# Mutating a minibinder against a Leptospira membrane-binding protein

The target is a membrane-binding protein from Leptospira, possibly a single domain of it. Its binding site is built mostly from strands, with loops and a little helix, and mixes charged and hydrophobic side chains.

Target sequence: MKFYLLSICFLLIACDPARVASTDPSITRNGRIVFYRGEKFYGLLESKAEELRIVRVTSYKNGLPDGIEKDVHSNGQVLAEREFSAGKKIGTHLGWFPDGKKRFHNEYSEGQFHGPQWEWRNSGSLYSYAKFDHGKVIGKKMWRENGQIYMNFVIYQGRAYGMTGGKLCSQIRGNEDGNTILF

Starting binder, 71 residues: MFSFDDDKDYTDLAFKPKLAKIGKEAGKLLYEKNDKEKAEKILKELGFSEEQRKRMMDLAYAFMEAMKENE

Predicted complex (target, then binder):
Amino acid sequence: MKFYLLSICFLLIACDPARVASTDPSITRNGRIVFYRGEKFYGLLESKAEELRIVRVTSYKNGLPDGIEKDVHSNGQVLAEREFSAGKKIGTHLGWFPDGKKRFHNEYSEGQFHGPQWEWRNSGSLYSYAKFDHGKVIGKKMWRENGQIYMNFVIYQGRAYGMTGGKLCSQIRGNEDGNTILF
Amino acid sequence: MFSFDDDKDYTDLAFKPKLAKIGKEAGKLLYEKNDKEKAEKILKELGFSEEQRKRMMDLAYAFMEAMKENE
Repeated sequence: MKFYLLSICFLLIACDPARVASTDPSITRNGRIVFYRGEKFYGLLESKAEELRIVRVTSYKNGLPDGIEKDVHSNGQVLAEREFSAGKKIGTHLGWFPDGKKRFHNEYSEGQFHGPQWEWRNSGSLYSYAKFDHGKVIGKKMWRENGQIYMNFVIYQGRAYGMTGGKLCSQIRGNEDGNTILF
Repeated sequence: MFSFDDDKDYTDLAFKPKLAKIGKEAGKLLYEKNDKEKAEKILKELGFSEEQRKRMMDLAYAFMEAMKENE
């Protein structure tokens, strides 16, 4: 029984990665790769944006972001939560205003937008919705503060079809009689 | 084809030292001097589109409010 207690303690200690300040003199960079004491960094990197009172903590493996990155304001509010794999953005990225209202919800695959993307105003109203296929926009909607849609287009075979907020893009071929294209 | 940057996050800019200094100057113009026109000119000269600047200004006002409450 005592042997199992020692083994449990050793496993818990071994699972706690180092938390290192980005200003630590032992942190160095070669391109995108971060080194700590001459080795590719494994651990948590803490950075500060002092003018905005933000603390960022990023998980690293093999000198690259891997796992979760979190930005926290001095008021305790989480401002962003991001996911990385081998230095590339993946999965769901969430952002908030300092008062806790949603700011963005982005989906990533292999460092690119992929799937739905949302953005809100500080007022709480929806600003935009877009859908991407591996970094290429395939549709977008935008709303005015009052909730009136003013941009609503899709991309089909490399061409845009729809409404562009009352000012036509010269490259966009929508329904010229003013019909809205929805996706 | 449209290639969209994840710069819409915008808080990431505060962690880039050169842009953080410029962002501080724009924020002081906006918050202390209420000089929206000069603050937005700085952002425009950095190459941000009108749409991007609207989003950045909305975020800047949110941070200004949060800083008032923590003082």

All structures and binding outcomes here are computed, and none has been tested by experiment. Each design mutates the incumbent, the best binder so far, and is compared with it.

## D5→P, D6→K and D9→T

In a binder loop, D5 and D6 graze the target, while D9 forms salt bridges with target R82 and R103. Is this trio predicted to enhance affinity, reduce it or be neutral?

It sharply reduces predicted affinity, and no reliable pose emerges. Losing an acid beside two arginines is a plausible cause, though the mutations are not separated.

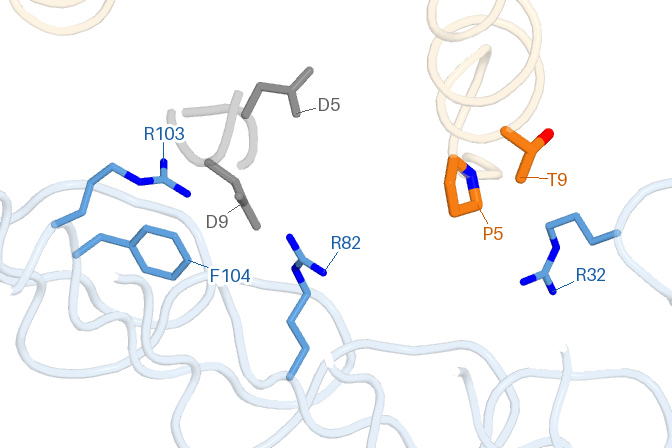
D9→T and D5→P overlaid near target R82, R103 and F104, with old side chains gray, new ones orange and target residues blue. Here and below, any dashes link polar atoms that lie close in one sampled model; the description keeps to bonds found in a majority of the models.

## A14→V, F15→K and F63→L

In binder helix 1, A14 brushes the target and F15 lies against target S47, K48, A49, I54 and R56. Helix 4's F63 meets a patch including target L52, I54 and L79. Would these mutations be a step backward?

Yes, predicted binding worsens greatly, with no dependable pose. Removing both rings probably costs hydrophobic packing.

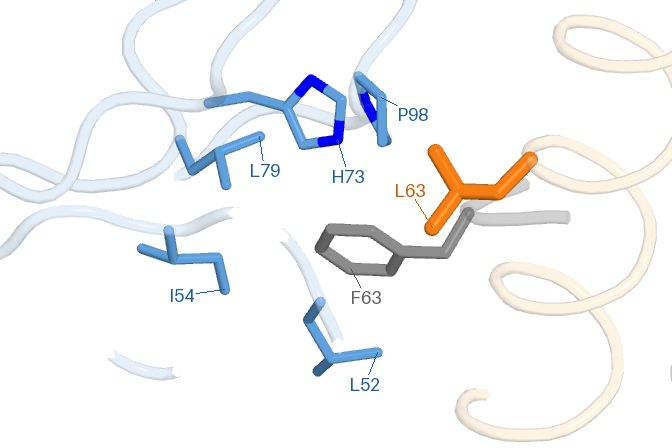
F63→L overlaid among target L52, I54, H73, L79 and P98.

## F15→Y

Binder F15 rests on the target's strands around A49 and I54. Does adding a hydroxyl bring stronger binding than the incumbent's?

No, modeled binding weakens severely, and the binder cannot be placed with confidence. The ring may fit too snugly to accommodate an extra polar group.

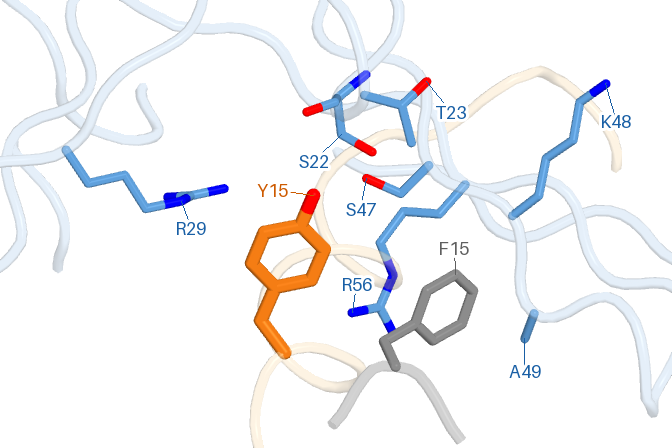
F15→Y overlaid near target S47, K48, A49 and R56.

## Y10→W

Y10, in binder helix 1, only skims target R103. Does tryptophan count as affinity-enhancing, affinity-reducing or neutral?

It is predicted to enhance affinity and is carried forward. W10 makes no consistent target contact, but binder A20 and K21 now touch target E51, so the benefit may be indirect.

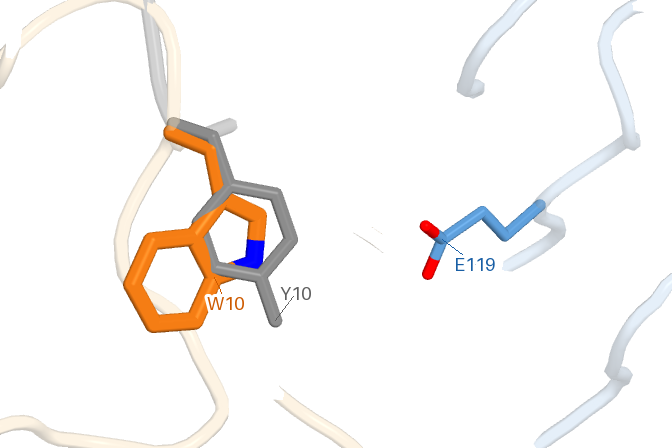
Y10→W with target E119.

## R55→K, D58→A and A66→Q

Along binder helix 4, R55 pairs with target E119, D58 hydrogen-bonds to the backbone of target N122, and A66 touches target P98. Would changing all three set the binder back?

No, the prediction is a step forward, and all three are kept. The pose shifts: K55 and A58 lack stable contacts, while Q66 meets target L52 and R53 and hydrogen-bonds to target H73. Binder W10 now reaches target I54 and R103. This reseating may explain the gain, which no single mutation can claim.

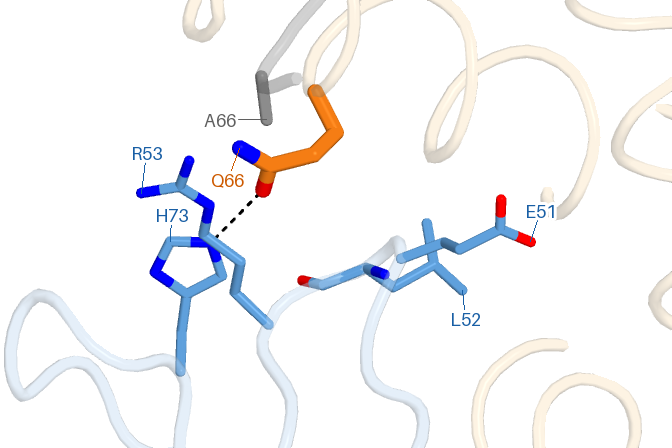
A66→Q overlaid near target E51, L52, R53 and H73.

## D9→M, Q66→Y and N70→E

Binder D9 pairs with target R82 and R103, while binder Q66 and N70 hydrogen-bond to target H73 and R53, respectively. Does replacing them strengthen binding?

No, computed binding is far weaker, with no trustworthy pose. Disrupting polar contacts in both the loop and helix 4 is a likely reason.

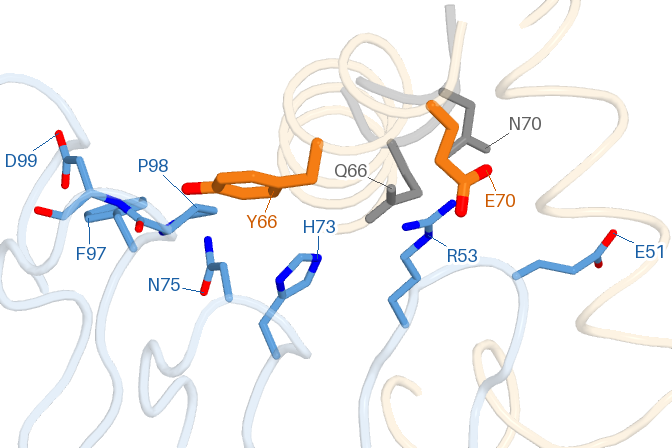
Q66→Y and N70→E overlaid near target R53, H73 and N75.

## D7→Y

The binder's loop residue D7 forms a salt bridge with target K89 and rests against target Y108 and F113. Is tyrosine expected to raise, lower or preserve affinity?

It lowers predicted affinity steeply. The binder shifts, Y7 finds no lasting partner, and binder D9 loses its bridge to target R103. The acid at position 7 probably helps anchor the loop.

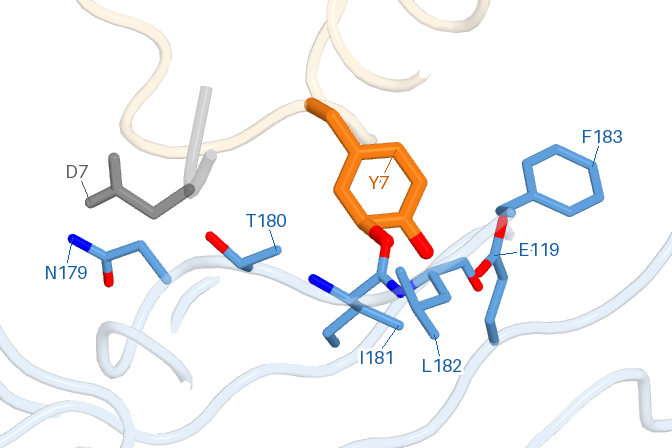
D7→Y overlaid with target E119, I181, L182 and F183.

## W10→E, D12→Q and F15→M

In binder helix 1, W10 touches target I54, L79 and R103, D12 pairs with target R56 and R82, and F15 covers target A49. Would this design lose ground?

Yes, modeled binding worsens greatly, leaving no credible pose. Giving up two aromatic rings and a complementary charge together probably undermines the helix's hold.

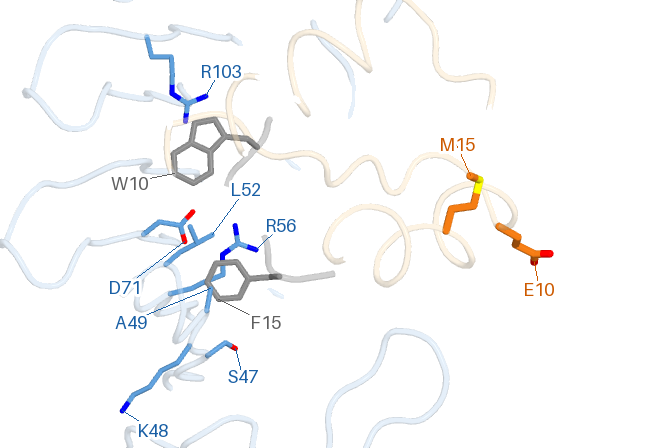
F15→M and W10→E overlaid near target A49, R56 and R103.

## K54→A

K54, in binder helix 4, leans on target Y127. Does alanine bring tighter binding?

Yes, stronger binding is predicted, and this design becomes the incumbent. A54 still touches Y127, while binder D7 and W10 gain hydrogen bonds to target K89 and W96, respectively, although binder D9 loses its bridge to target R82. Trimming a long, positive side chain may let the binder settle better.

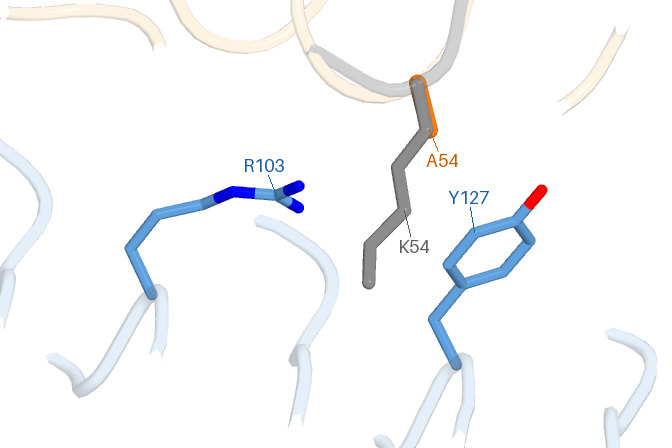
K54→A overlaid beside target R103 and Y127.

## W10→E

Binder W10 now nestles among target I54, L79, F97, P98 and R103 and hydrogen-bonds to the backbone of target W96. Should glutamate be classed as enhancing, reducing or neutral?

It is strongly affinity-reducing in the prediction. E10 forms a salt bridge with target R103, but binder D9 loses its own. A charge pair apparently cannot replace the indole's broad packing.

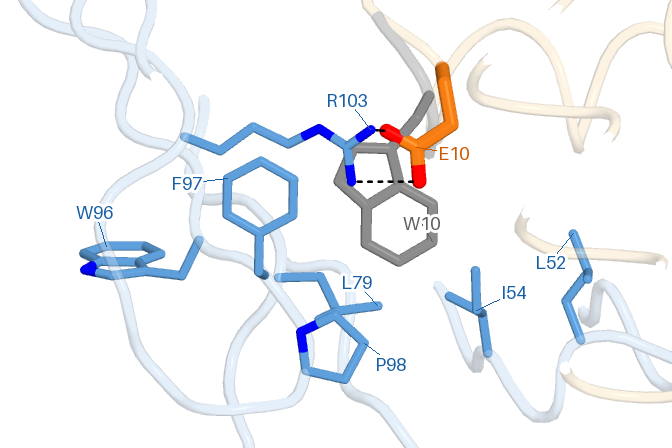
W10→E among target I54, L79, W96, F97, P98 and R103.

## T11→V

T11, in binder helix 1, hydrogen-bonds to target D71 and R82. Would the similarly sized valine be a step backward?

Yes, predicted binding worsens greatly. V11 touches target I54, D71 and L79 but has no hydroxyl, probably leaving charged target groups poorly satisfied.

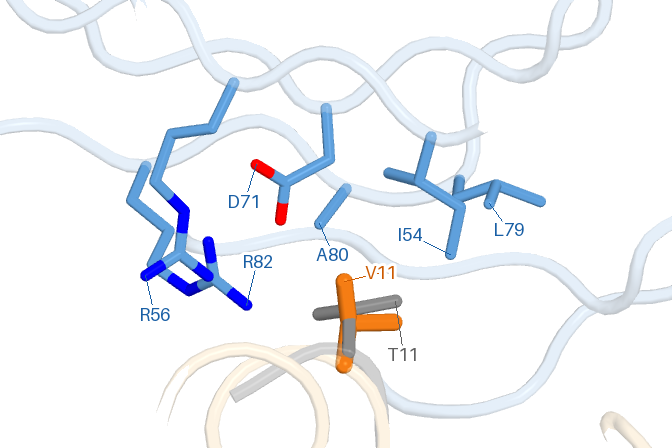
T11→V beside target I54, D71, L79 and R82.

## A54→V

Binder A54 touches target Y127. Does the bulkier valine strengthen binding?

No, computed binding roughly matches that of the incumbent, which stays. V54 keeps the same partner, suggesting that either small hydrophobic residue suffices.

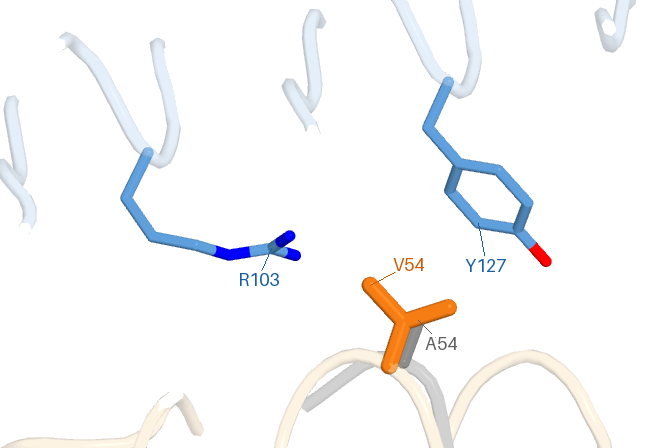
A54→V beside target R103 and Y127.

## D7→Y, E51→S and Y61→L

Binder D7 pairs with target K89. In binder helix 4, E51 pairs with target K140, and Y61 lies on target F97, P98 and N122. Is the combination favorable, unfavorable or neutral for affinity?

It is predicted to be very unfavorable. The pose moves, Y7 merely grazes target R103, and S51 and L61 hold no steady contacts. D7→Y, already damaging alone, could account for much of this.

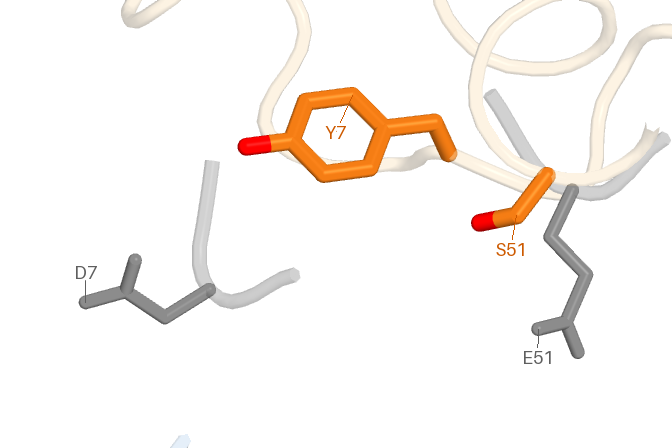
D7→Y and E51→S overlaid in close-up.

## D7→Y, E50→W and E51→K

Binder D7 and E51 pair with target lysines, and helix 4's E50 hydrogen-bonds to target Y150. Would replacing these acids be a setback?

Yes, a large one for predicted binding, and no reliable pose emerges. Binder K51 might repel target K140, but the presence of D7→Y obscures what the other mutations do.

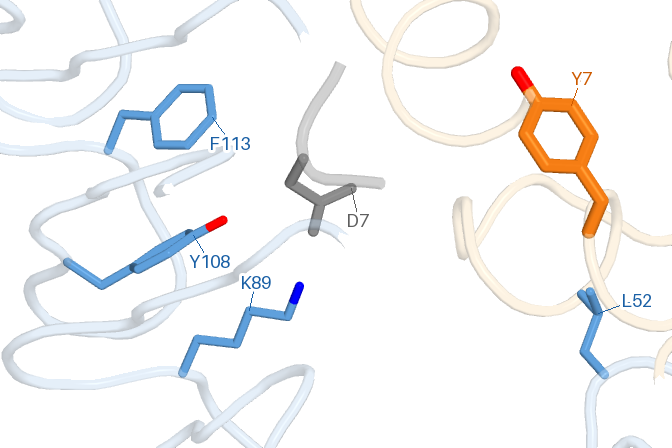
D7→Y overlaid near target K89, Y108 and F113.

## D6→L

The binder's loop residue D6 just brushes target F113. Does leucine bring stronger binding?

No, modeled binding is about level, and the incumbent stays. L6 also only brushes F113, presumably burying too little surface to help.

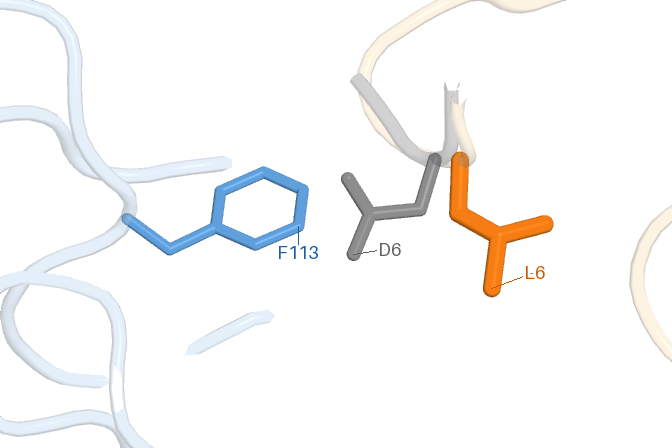
D6→L beside target F113.

## Y61→L

Binder Y61 lies against target loop residues F97, P98 and N122. Does leucine alone enhance affinity, reduce it or leave it unchanged?

Predicted affinity is about unchanged, and Y61 is retained. L61 still meets F97 and N122, so a ring appears unnecessary here.

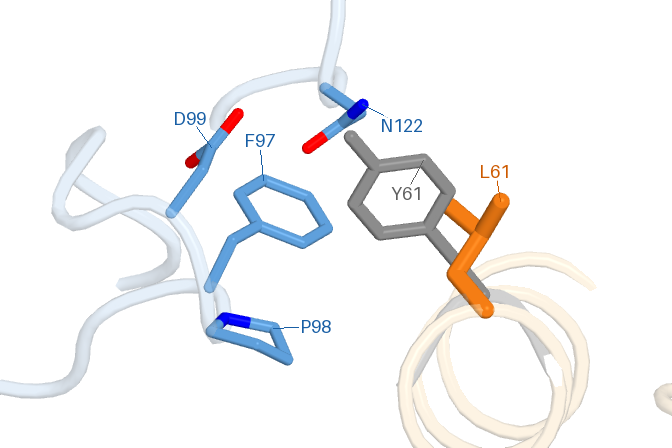
Y61→L near target F97, P98, D99 and N122.

## D6→W

Binder D6 has only marginal contact with target F113. Would tryptophan be a step backward?

Yes, predicted binding worsens, and the incumbent stands. W6 scarcely engages F113, while binder D7 and N70 lose hydrogen bonds to target K89 and R53, respectively. Its bulk may disturb the loop in a way leucine's does not.

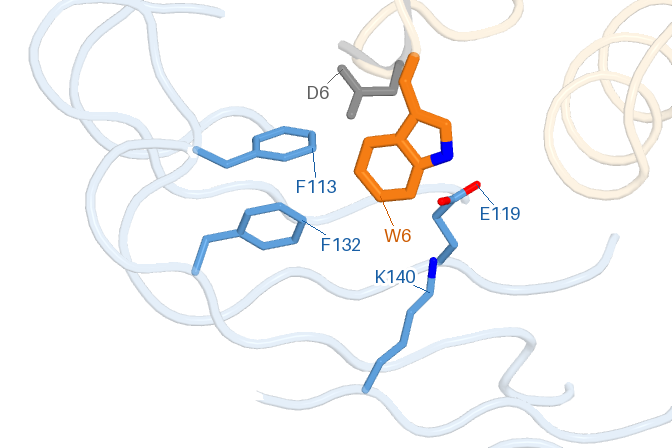
D6→W with target F113, E119, F132 and K140.

## What does this target want from a binder?

The best design carries Y10→W, K54→A, R55→K, D58→A and A66→Q. Its predicted binding is far better than the starting binder's, and its interface is modeled with confidence.

Best sequence: MFSFDDDKDWTDLAFKPKLAKIGKEAGKLLYEKNDKEKAEKILKELGFSEEQRAKMMALAYAFMEQMKENE

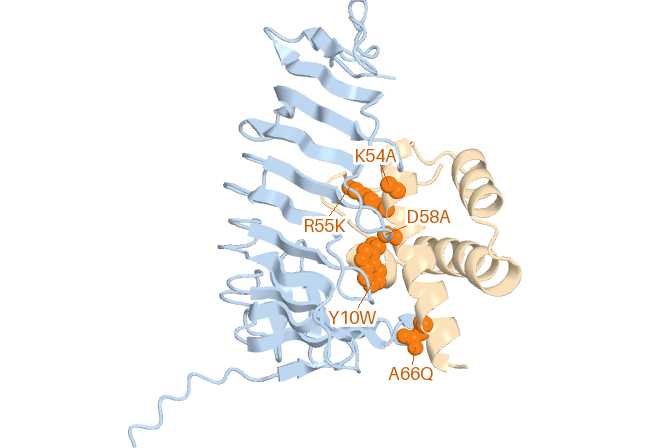
The whole final complex, with the target pale blue, the binder pale orange and side chains that differ from the start as orange spheres.

The predictions favor an interface carried by binder helix 1 and the loop before it. They call for tryptophan at position 10 against the hydrophobic patch around target L79 and F97, threonine at 11 for hydrogen bonds to target D71 and R82, and phenylalanine at 15 over the target's strands. Aspartates at binder positions 7, 9 and 12 complement target K89, R103 and R56, respectively, though only position 7 is tested alone.

On binder helix 4, they favor a small hydrophobic residue at 54 and accept tyrosine or leucine at 61. Binder K55, A58 and Q66 are supported only as a set. They disfavor tyrosine at binder position 7 or 15, glutamate at 10, valine at 11 and tryptophan at 6.